# Substitutions in a minibinder against a Sphingobium DUF1993 protein

The target is a DUF1993 domain-containing protein from Sphingobium.

Target sequence: MTISLYHAVVPQYLQLLPGVIANLDKAEAWAKDQGLSEAEMLAHKLAPDMLPLAAQFRMVAGHSGGALQAVSEGVFRVNTTPAPQDYASVRADLTTALAAVQAIDAAVLDARQNDNVDFEYGGTVIMSFTAQDYLLSFAQPNFYFHAVTAYAILRNLGLEVGKRDYLGAPRVKHPA

Starting minibinder sequence: SHKRVKKLLKVYDFHFGDPPEEAKEAVEEYVEDTDDDVDDEDEQKVINKVVKKLQKYQARLQKQ

Backbone model:
Amino acid sequence: MTISLYHAVVPQYLQLLPGVIANLDKAEAWAKDQGLSEAEMLAHKLAPDMLPLAAQFRMVAGHSGGALQAVSEGVFRVNTTPAPQDYASVRADLTTALAAVQAIDAAVLDARQNDNVDFEYGGTVIMSFTAQDYLLSFAQPNFYFHAVTAYAILRNLGLEVGKRDYLGAPRVKHPA
Amino acid sequence: SHKRVKKLLKVYDFHFGDPPEEAKEAVEEYVEDTDDDVDDEDEQKVINKVVKKLQKYQARLQKQ
């Protein structure tokens, strides 16, 4: 008895990504009320050595739709450009990631479970994975980490976001 | 320049977690021993060395 790779991965992205995007929208509205520029809002960190809010969202996109694209290409190339300082760019990354997740064909993804995925920085392969292990042991844990961290930054600043704004709608069994 | 090799450790940290001391020391030694005008080929050799240290560390973690 086994779970398909598609089912282990894709429904969770579909459940959580809309909430991440909605939280970005709430952050934009809150920042305007506070008189913060886009750059000021997107620069907030939970600790001095952690990524700023903009980069947390970029990591969410990279470890969701970006990770599925990496499986199809056999390589994840780290984006080393500066994090965006505007909401439109951050939103575009997230909506592109969501569209990529929505476009995944289950049979195609399942067939790739043993394909190679290289994690690459600056043209150098850092580590290699099977696609299954890449998604389950690396991309999904990272996706959750950064999605929660983005939520936590907002919560710590005082935005009225709660658990449901992160969790979305879990797939509750309906009574017969 | 030292930018690529320093950024390698940050990239590793943000995606995998804290790099091992051996990798940090290798980067620090290279930065202390060279000027910012080091050509890209020489920096790439150090990047390759550091990557090998990171891979060995990962192998040790997986054996635990």

All structures and binding effects here are computed estimates that await experimental confirmation.

## Helices 1 and 3 against the target's strands

Carrying isoleucine in place of Phe16 and leucine in place of both Gln55 and Gln58, the binder forms a far weaker predicted interaction than the parent sequence, the best design so far. Phe16 lies against target Phe119, Met127, Phe129 and Phe138, whereas the smaller isoleucine reaches only Met127. Leu55 also cannot keep glutamine's hydrogen bond to the backbone of target Ile126.

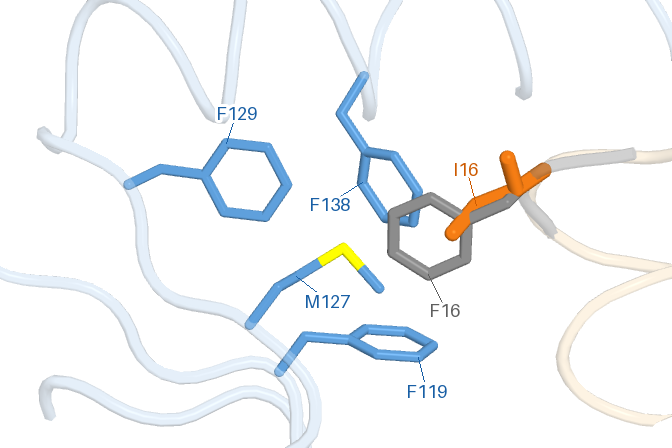
Isoleucine (orange) in place of Phe16 (gray), with target Phe119, Met127, Phe129 and Phe138 (blue). Throughout, dashed lines are the polar contacts of just the one model drawn; the discussion ignores those that don't recur across predictions.

Relative to the parent sequence, tryptophan in place of Val11 and tyrosine in place of both Phe16 and Val51 make a much poorer predicted binder. Val11 fits against target Val78, Phe119 and Tyr121, and Val51 against target Ile126. Larger rings may crowd these sites, but the variant cannot be placed reliably.

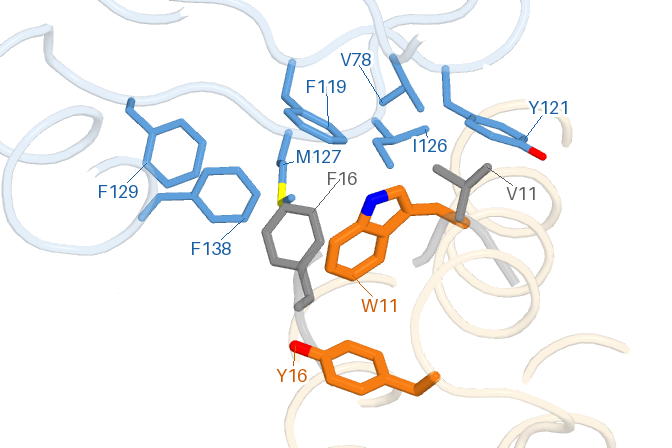
Tryptophan and tyrosine in place of Val11 and Phe16, with target Val78, Phe119, Tyr121 and Phe138.

Our model estimates that tyrosine in place of Lys7, methionine in place of Ile47 and phenylalanine in place of Leu54 leave binding about unchanged, so the parent sequence stays. Position 7 loses target Thr80, while position 47 shifts from target Thr124 to Tyr121, perhaps compensating.

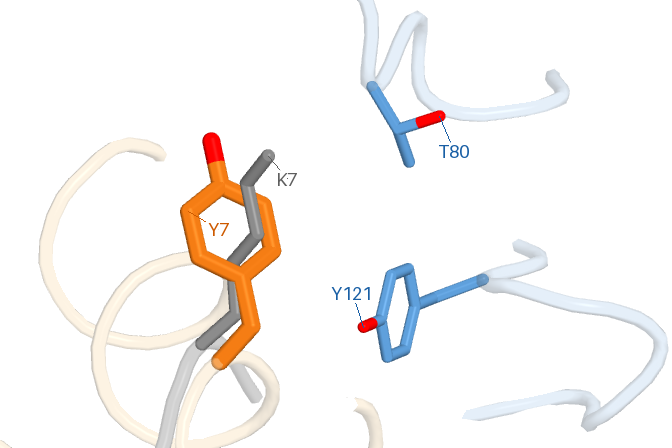
Tyrosine in place of Lys7, with target Thr80 and Tyr121.

With glutamine in place of Lys3, valine in place of Gln44 and isoleucine in place of Leu54, predicted affinity decreases sharply. Valine cannot make Gln44's hydrogen bond to target Thr124, and binder Gln55 and Gln58 come away from target Met127, suggesting a looser helix 3.

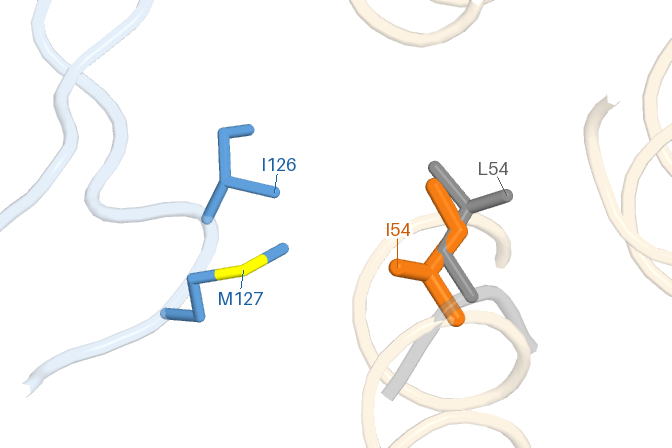
Isoleucine in place of Leu54, with target Ile126 and Met127.

The computed outcome of alanine in place of Leu8, tryptophan in place of Gln55 and methionine in place of Gln58 is a greatly destabilized complex. No dependable arrangement emerges, but alanine is probably too short to cover target Tyr121 and Ile126 as Leu8 does.

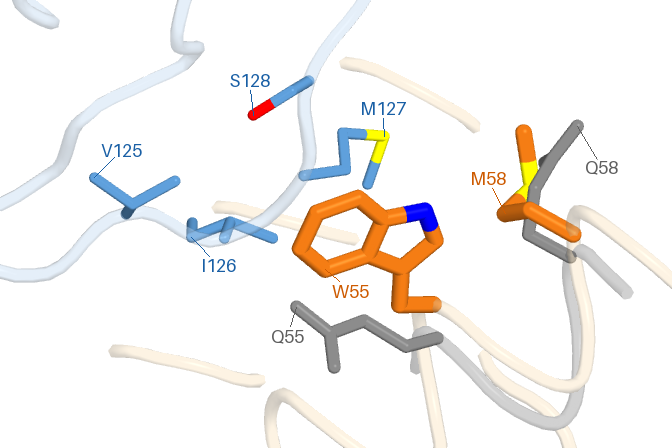
Tryptophan and methionine in place of Gln55 and Gln58, with target Ile126 and Met127.

## The contact face of helix 1

Carrying glutamate in place of Arg4, arginine in place of Tyr12 and leucine in place of Phe16, the binder interacts far more weakly in the prediction. Its placement is uncertain. Arginine may bring charge too near hydrophobic target Ile126 and Met127, and leucine may underfill the aromatic site.

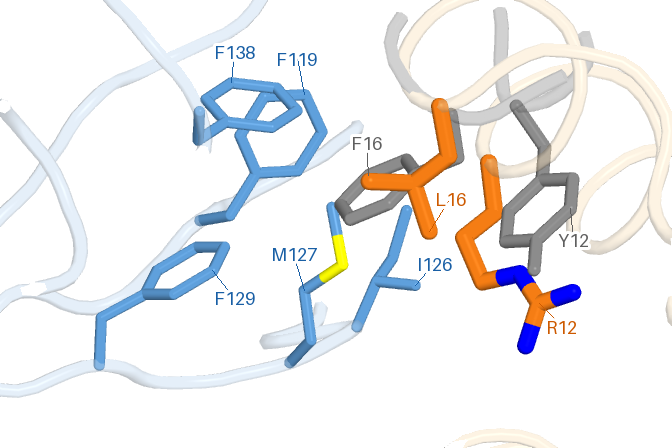
Leucine and arginine in place of Phe16 and Tyr12, with target Phe119, Ile126, Met127 and Phe138.

Tyrosine in place of Phe14, aspartate in place of His15 and tyrosine in place of Leu54 make a much poorer modelled binder. Asp15 preserves the hydrogen bonds to target His63 and Asn142 but loses target Met59. Burying its negative charge against target Phe119 and Phe138 is probably costly.

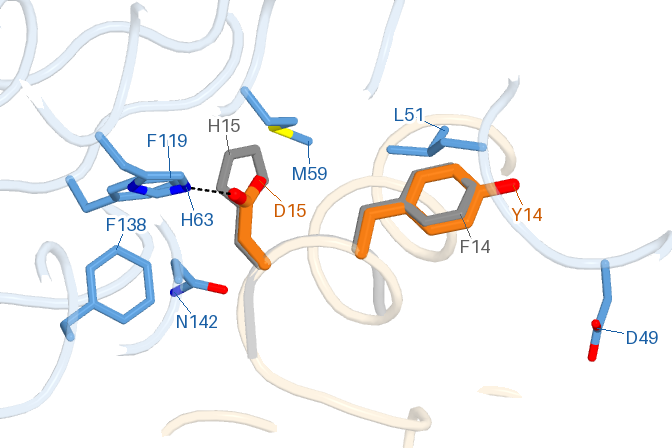
Aspartate and tyrosine in place of His15 and Phe14, with target Leu51, Met59, His63 and Phe138.

Our model estimates that serine in place of both Lys7 and Val11, with valine in place of His15, greatly diminishes binding. The complex is too uncertain to show new contacts, but all three side chains shrink, plausibly removing much of helix 1's packing.

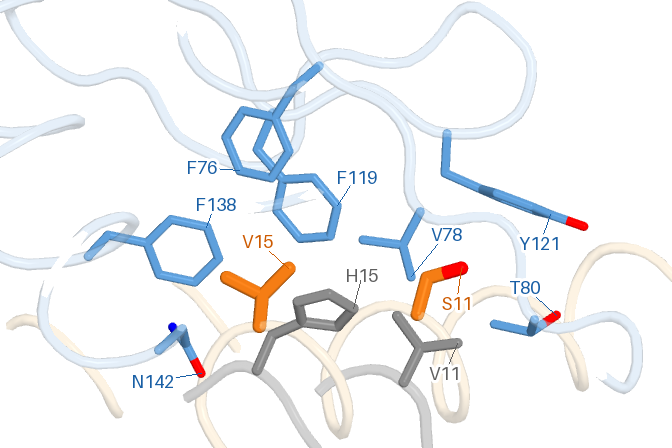
Valine and serine in place of His15 and Val11, with target Val78, Phe119 and Phe138.

With proline in place of Arg4, isoleucine in place of Leu8 and alanine in place of Gln55, predicted affinity falls steeply. Ile8 keeps leucine's partners, but hydrogen bonds vanish between position 4 and target Tyr121, binder Lys7 and target Thr80, and position 55 and target Ile126. Proline may distort the start of the helix.

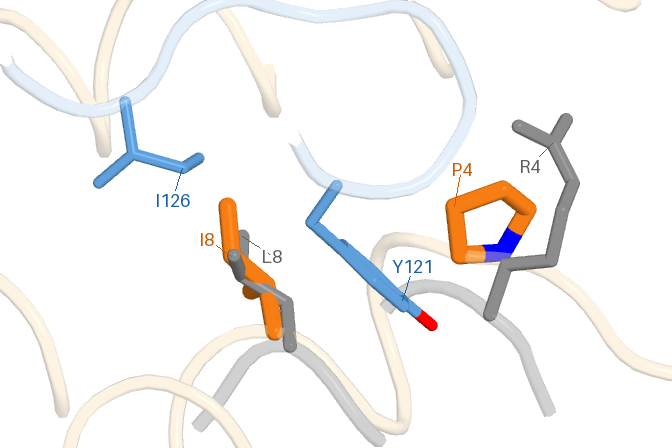
Isoleucine and proline in place of Leu8 and Arg4, with target Tyr121 and Ile126.

The predicted outcome of isoleucine in place of Val11, leucine in place of Gln44 and tyrosine in place of Gln55 is a far less stable complex. Position 11 loses target Phe119, and both glutamine hydrogen bonds disappear. Extra hydrophobic bulk seems a poor exchange for these contacts.

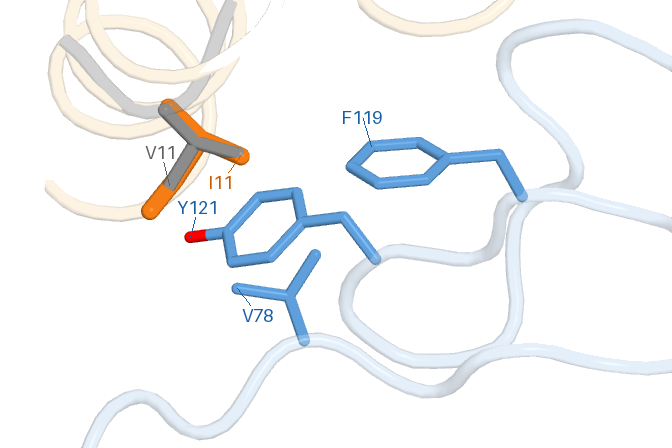
Isoleucine in place of Val11, with target Val78, Phe119 and Tyr121.

Carrying lysine in place of Arg4, aspartate in place of Phe14 and tyrosine in place of His15, the binder forms a stronger predicted interaction and becomes the parent sequence. Positions 4 and 14 keep their partners. Tyr15 trades the hydrogen bond to target His63 for packing and also reaches target Phe76 and Val78. It may fill this pocket better, though the step does not isolate it.

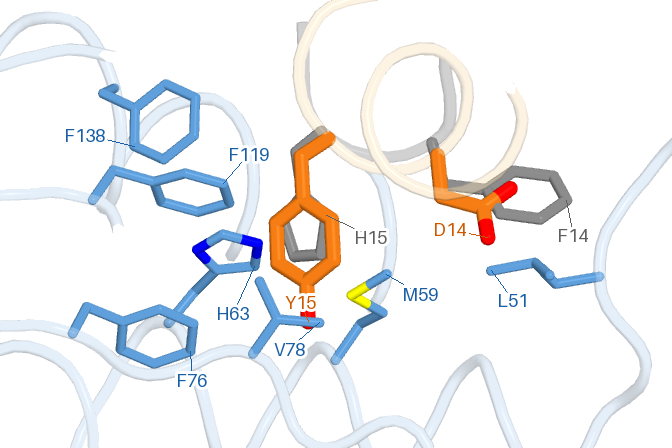
Tyrosine and aspartate in place of His15 and Phe14, with target Leu51, His63, Phe76 and Val78.

## Around target Tyr121 and the aromatic pocket

Relative to this parent sequence, glutamate in place of Lys7, leucine in place of Ala26 and phenylalanine in place of Tyr30 make a better predicted binder, and all three carry forward. Glu7 still rests on target Thr80 and Tyr121 and adds a hydrogen bond to the latter. Positions 26 and 30, in helix 2, make no lasting target contact but could help through the binder's fold.

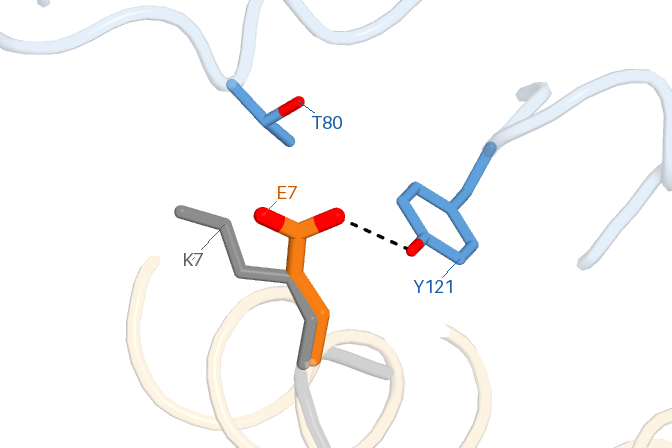
Glutamate in place of Lys7, with target Thr80 and Tyr121.

Our model estimates that aspartate in place of Glu7, arginine in place of Tyr12 and alanine in place of Tyr15 severely diminish binding, with no trustworthy bound structure. Alanine would largely empty the pocket that Tyr15 fills, and Arg12 may again contribute.

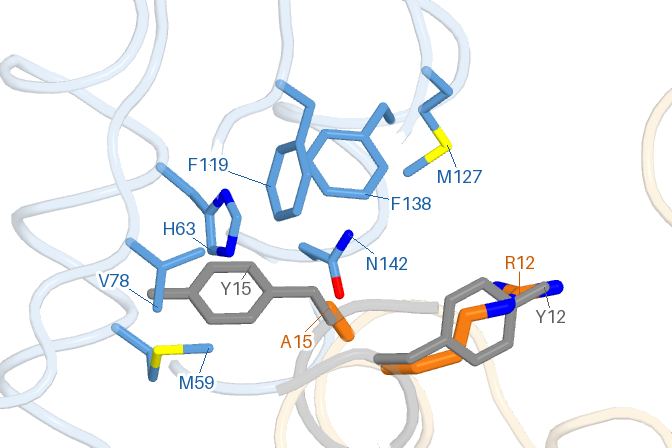
Alanine and arginine in place of Tyr15 and Tyr12, with target Met59, His63, Met127 and Phe138.

With tyrosine in place of both Lys4 and Phe16, and leucine in place of Glu7, predicted affinity decreases. Leu7 cannot hydrogen-bond to target Tyr121, and binder Ile47 leaves target Thr124. Tyr16 loses target Phe129, perhaps because its hydroxyl suits that nonpolar site poorly.

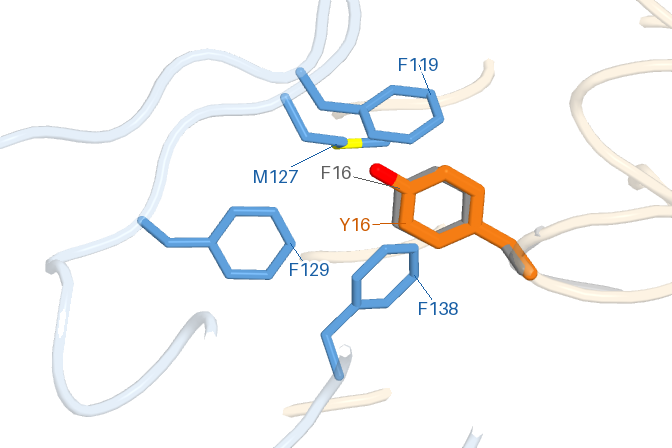
Tyrosine in place of Phe16, with target Phe119, Met127, Phe129 and Phe138.

The computed outcome of aspartate in place of Glu7, leucine in place of Ile47 and methionine in place of Leu54 is a complex of similar stability, so none is kept. The shorter Asp7 only grazes target Tyr121, while Leu47 gains contact with that ring. Either these effects offset each other or Glu7's hydrogen bond matters little.

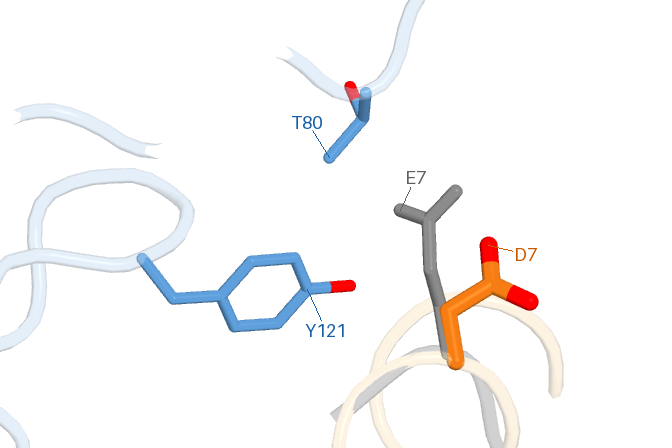
Aspartate in place of Glu7, with target Thr80 and Tyr121.

Carrying isoleucine in place of both Lys4 and Leu54, and leucine in place of Asp14, the binder forms a far weaker predicted interaction. Leu14 settles against target Leu51 and Met59, yet positions 4 and 7 lose their hydrogen bonds to target Tyr121, as does the binder's Tyr15 backbone to target Asn142. Helix 1 may have shifted.

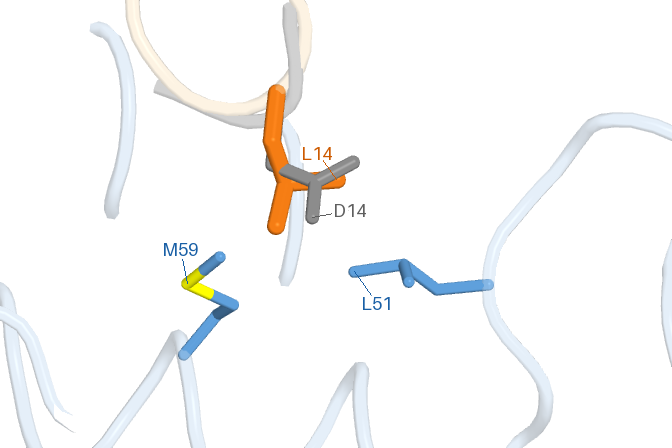
Leucine in place of Asp14, with target Leu51 and Met59.

Glutamate in place of Leu8, alanine in place of Ile47 and methionine in place of Gln55 make a much poorer predicted binder, whose position is unresolved. Glutamate would put charge against target Ile126, alanine would offer target Thr124 less surface, and methionine lacks glutamine's hydrogen-bonding amide.

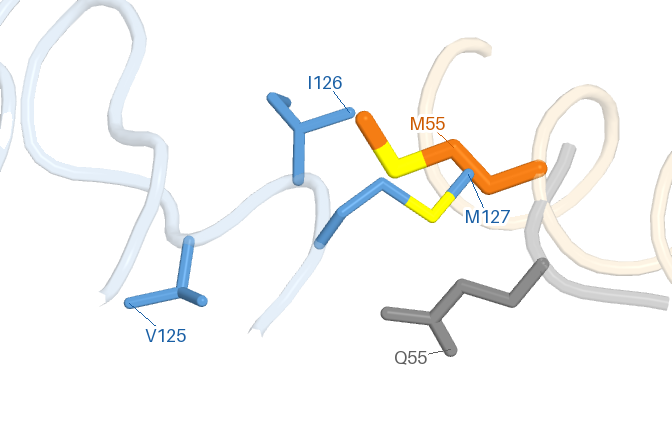
Methionine in place of Gln55, overlaid on the parent sequence's pose, with target Val125, Ile126 and Met127.

Our model estimates that histidine in place of Tyr15, glutamate in place of Asp18 and lysine in place of Glu21 leave binding about the same, and the parent sequence stays. His15 gives up target Phe76 and Val78 but regains its hydrogen bond to target His63, while positions 18 and 21 make no persistent contact. This cautions against crediting tyrosine alone for the earlier gain.

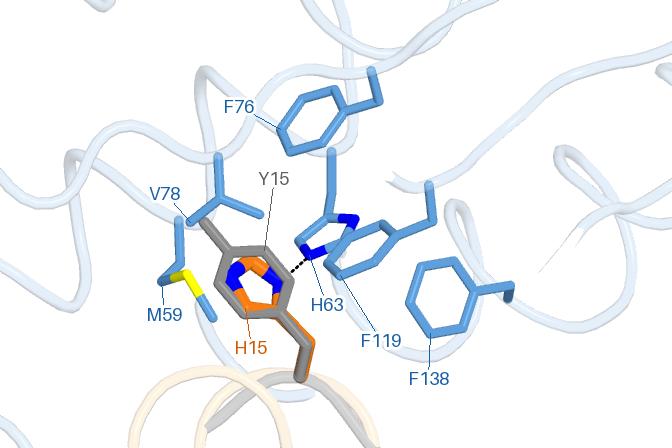
Histidine in place of Tyr15, with target Met59, His63, Phe76 and Val78.

## The whole interface

The best design carries Lys4, Glu7, Asp14, Tyr15, Leu26 and Phe30. It has a confidently modelled interface and is predicted to bind far better than the start.

Final sequence: SHKKVKELLKVYDDYFGDPPEEAKELVEEFVEDTDDDVDDEDEQKVINKVVKKLQKYQARLQKQ

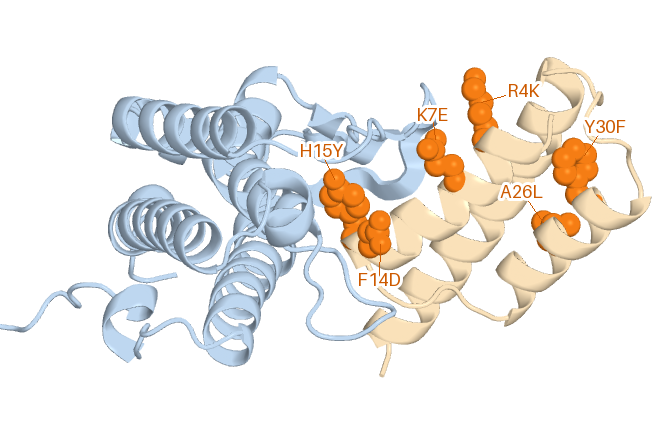
The final complex, with the target pale blue, the binder pale orange and substituted side chains as orange spheres.

The predictions favor two neighboring rings on helix 1: tyrosine or histidine at 15, beside target Met59, His63 and Phe138, and phenylalanine at 16, among target Phe119, Met127, Phe129 and Phe138. Leu8 and Val11 supply moderately sized hydrophobic side chains around target Tyr121, which also hydrogen-bonds to position 4's backbone and to glutamate at the more tolerant position 7.

On helix 3, they favor glutamines at 44 and 55, hydrogen-bonded to target Thr124 and the Ile126 backbone, with nonpolar side chains at 47 and 51 between them.

Because substitutions come in groups, individual preferences remain inferences. The predictions argue against small or charged residues at 8 and 15, replacing Val11, Phe16 or either hydrogen-bonding glutamine, and adding hydrophobic contact at the cost of several hydrogen bonds.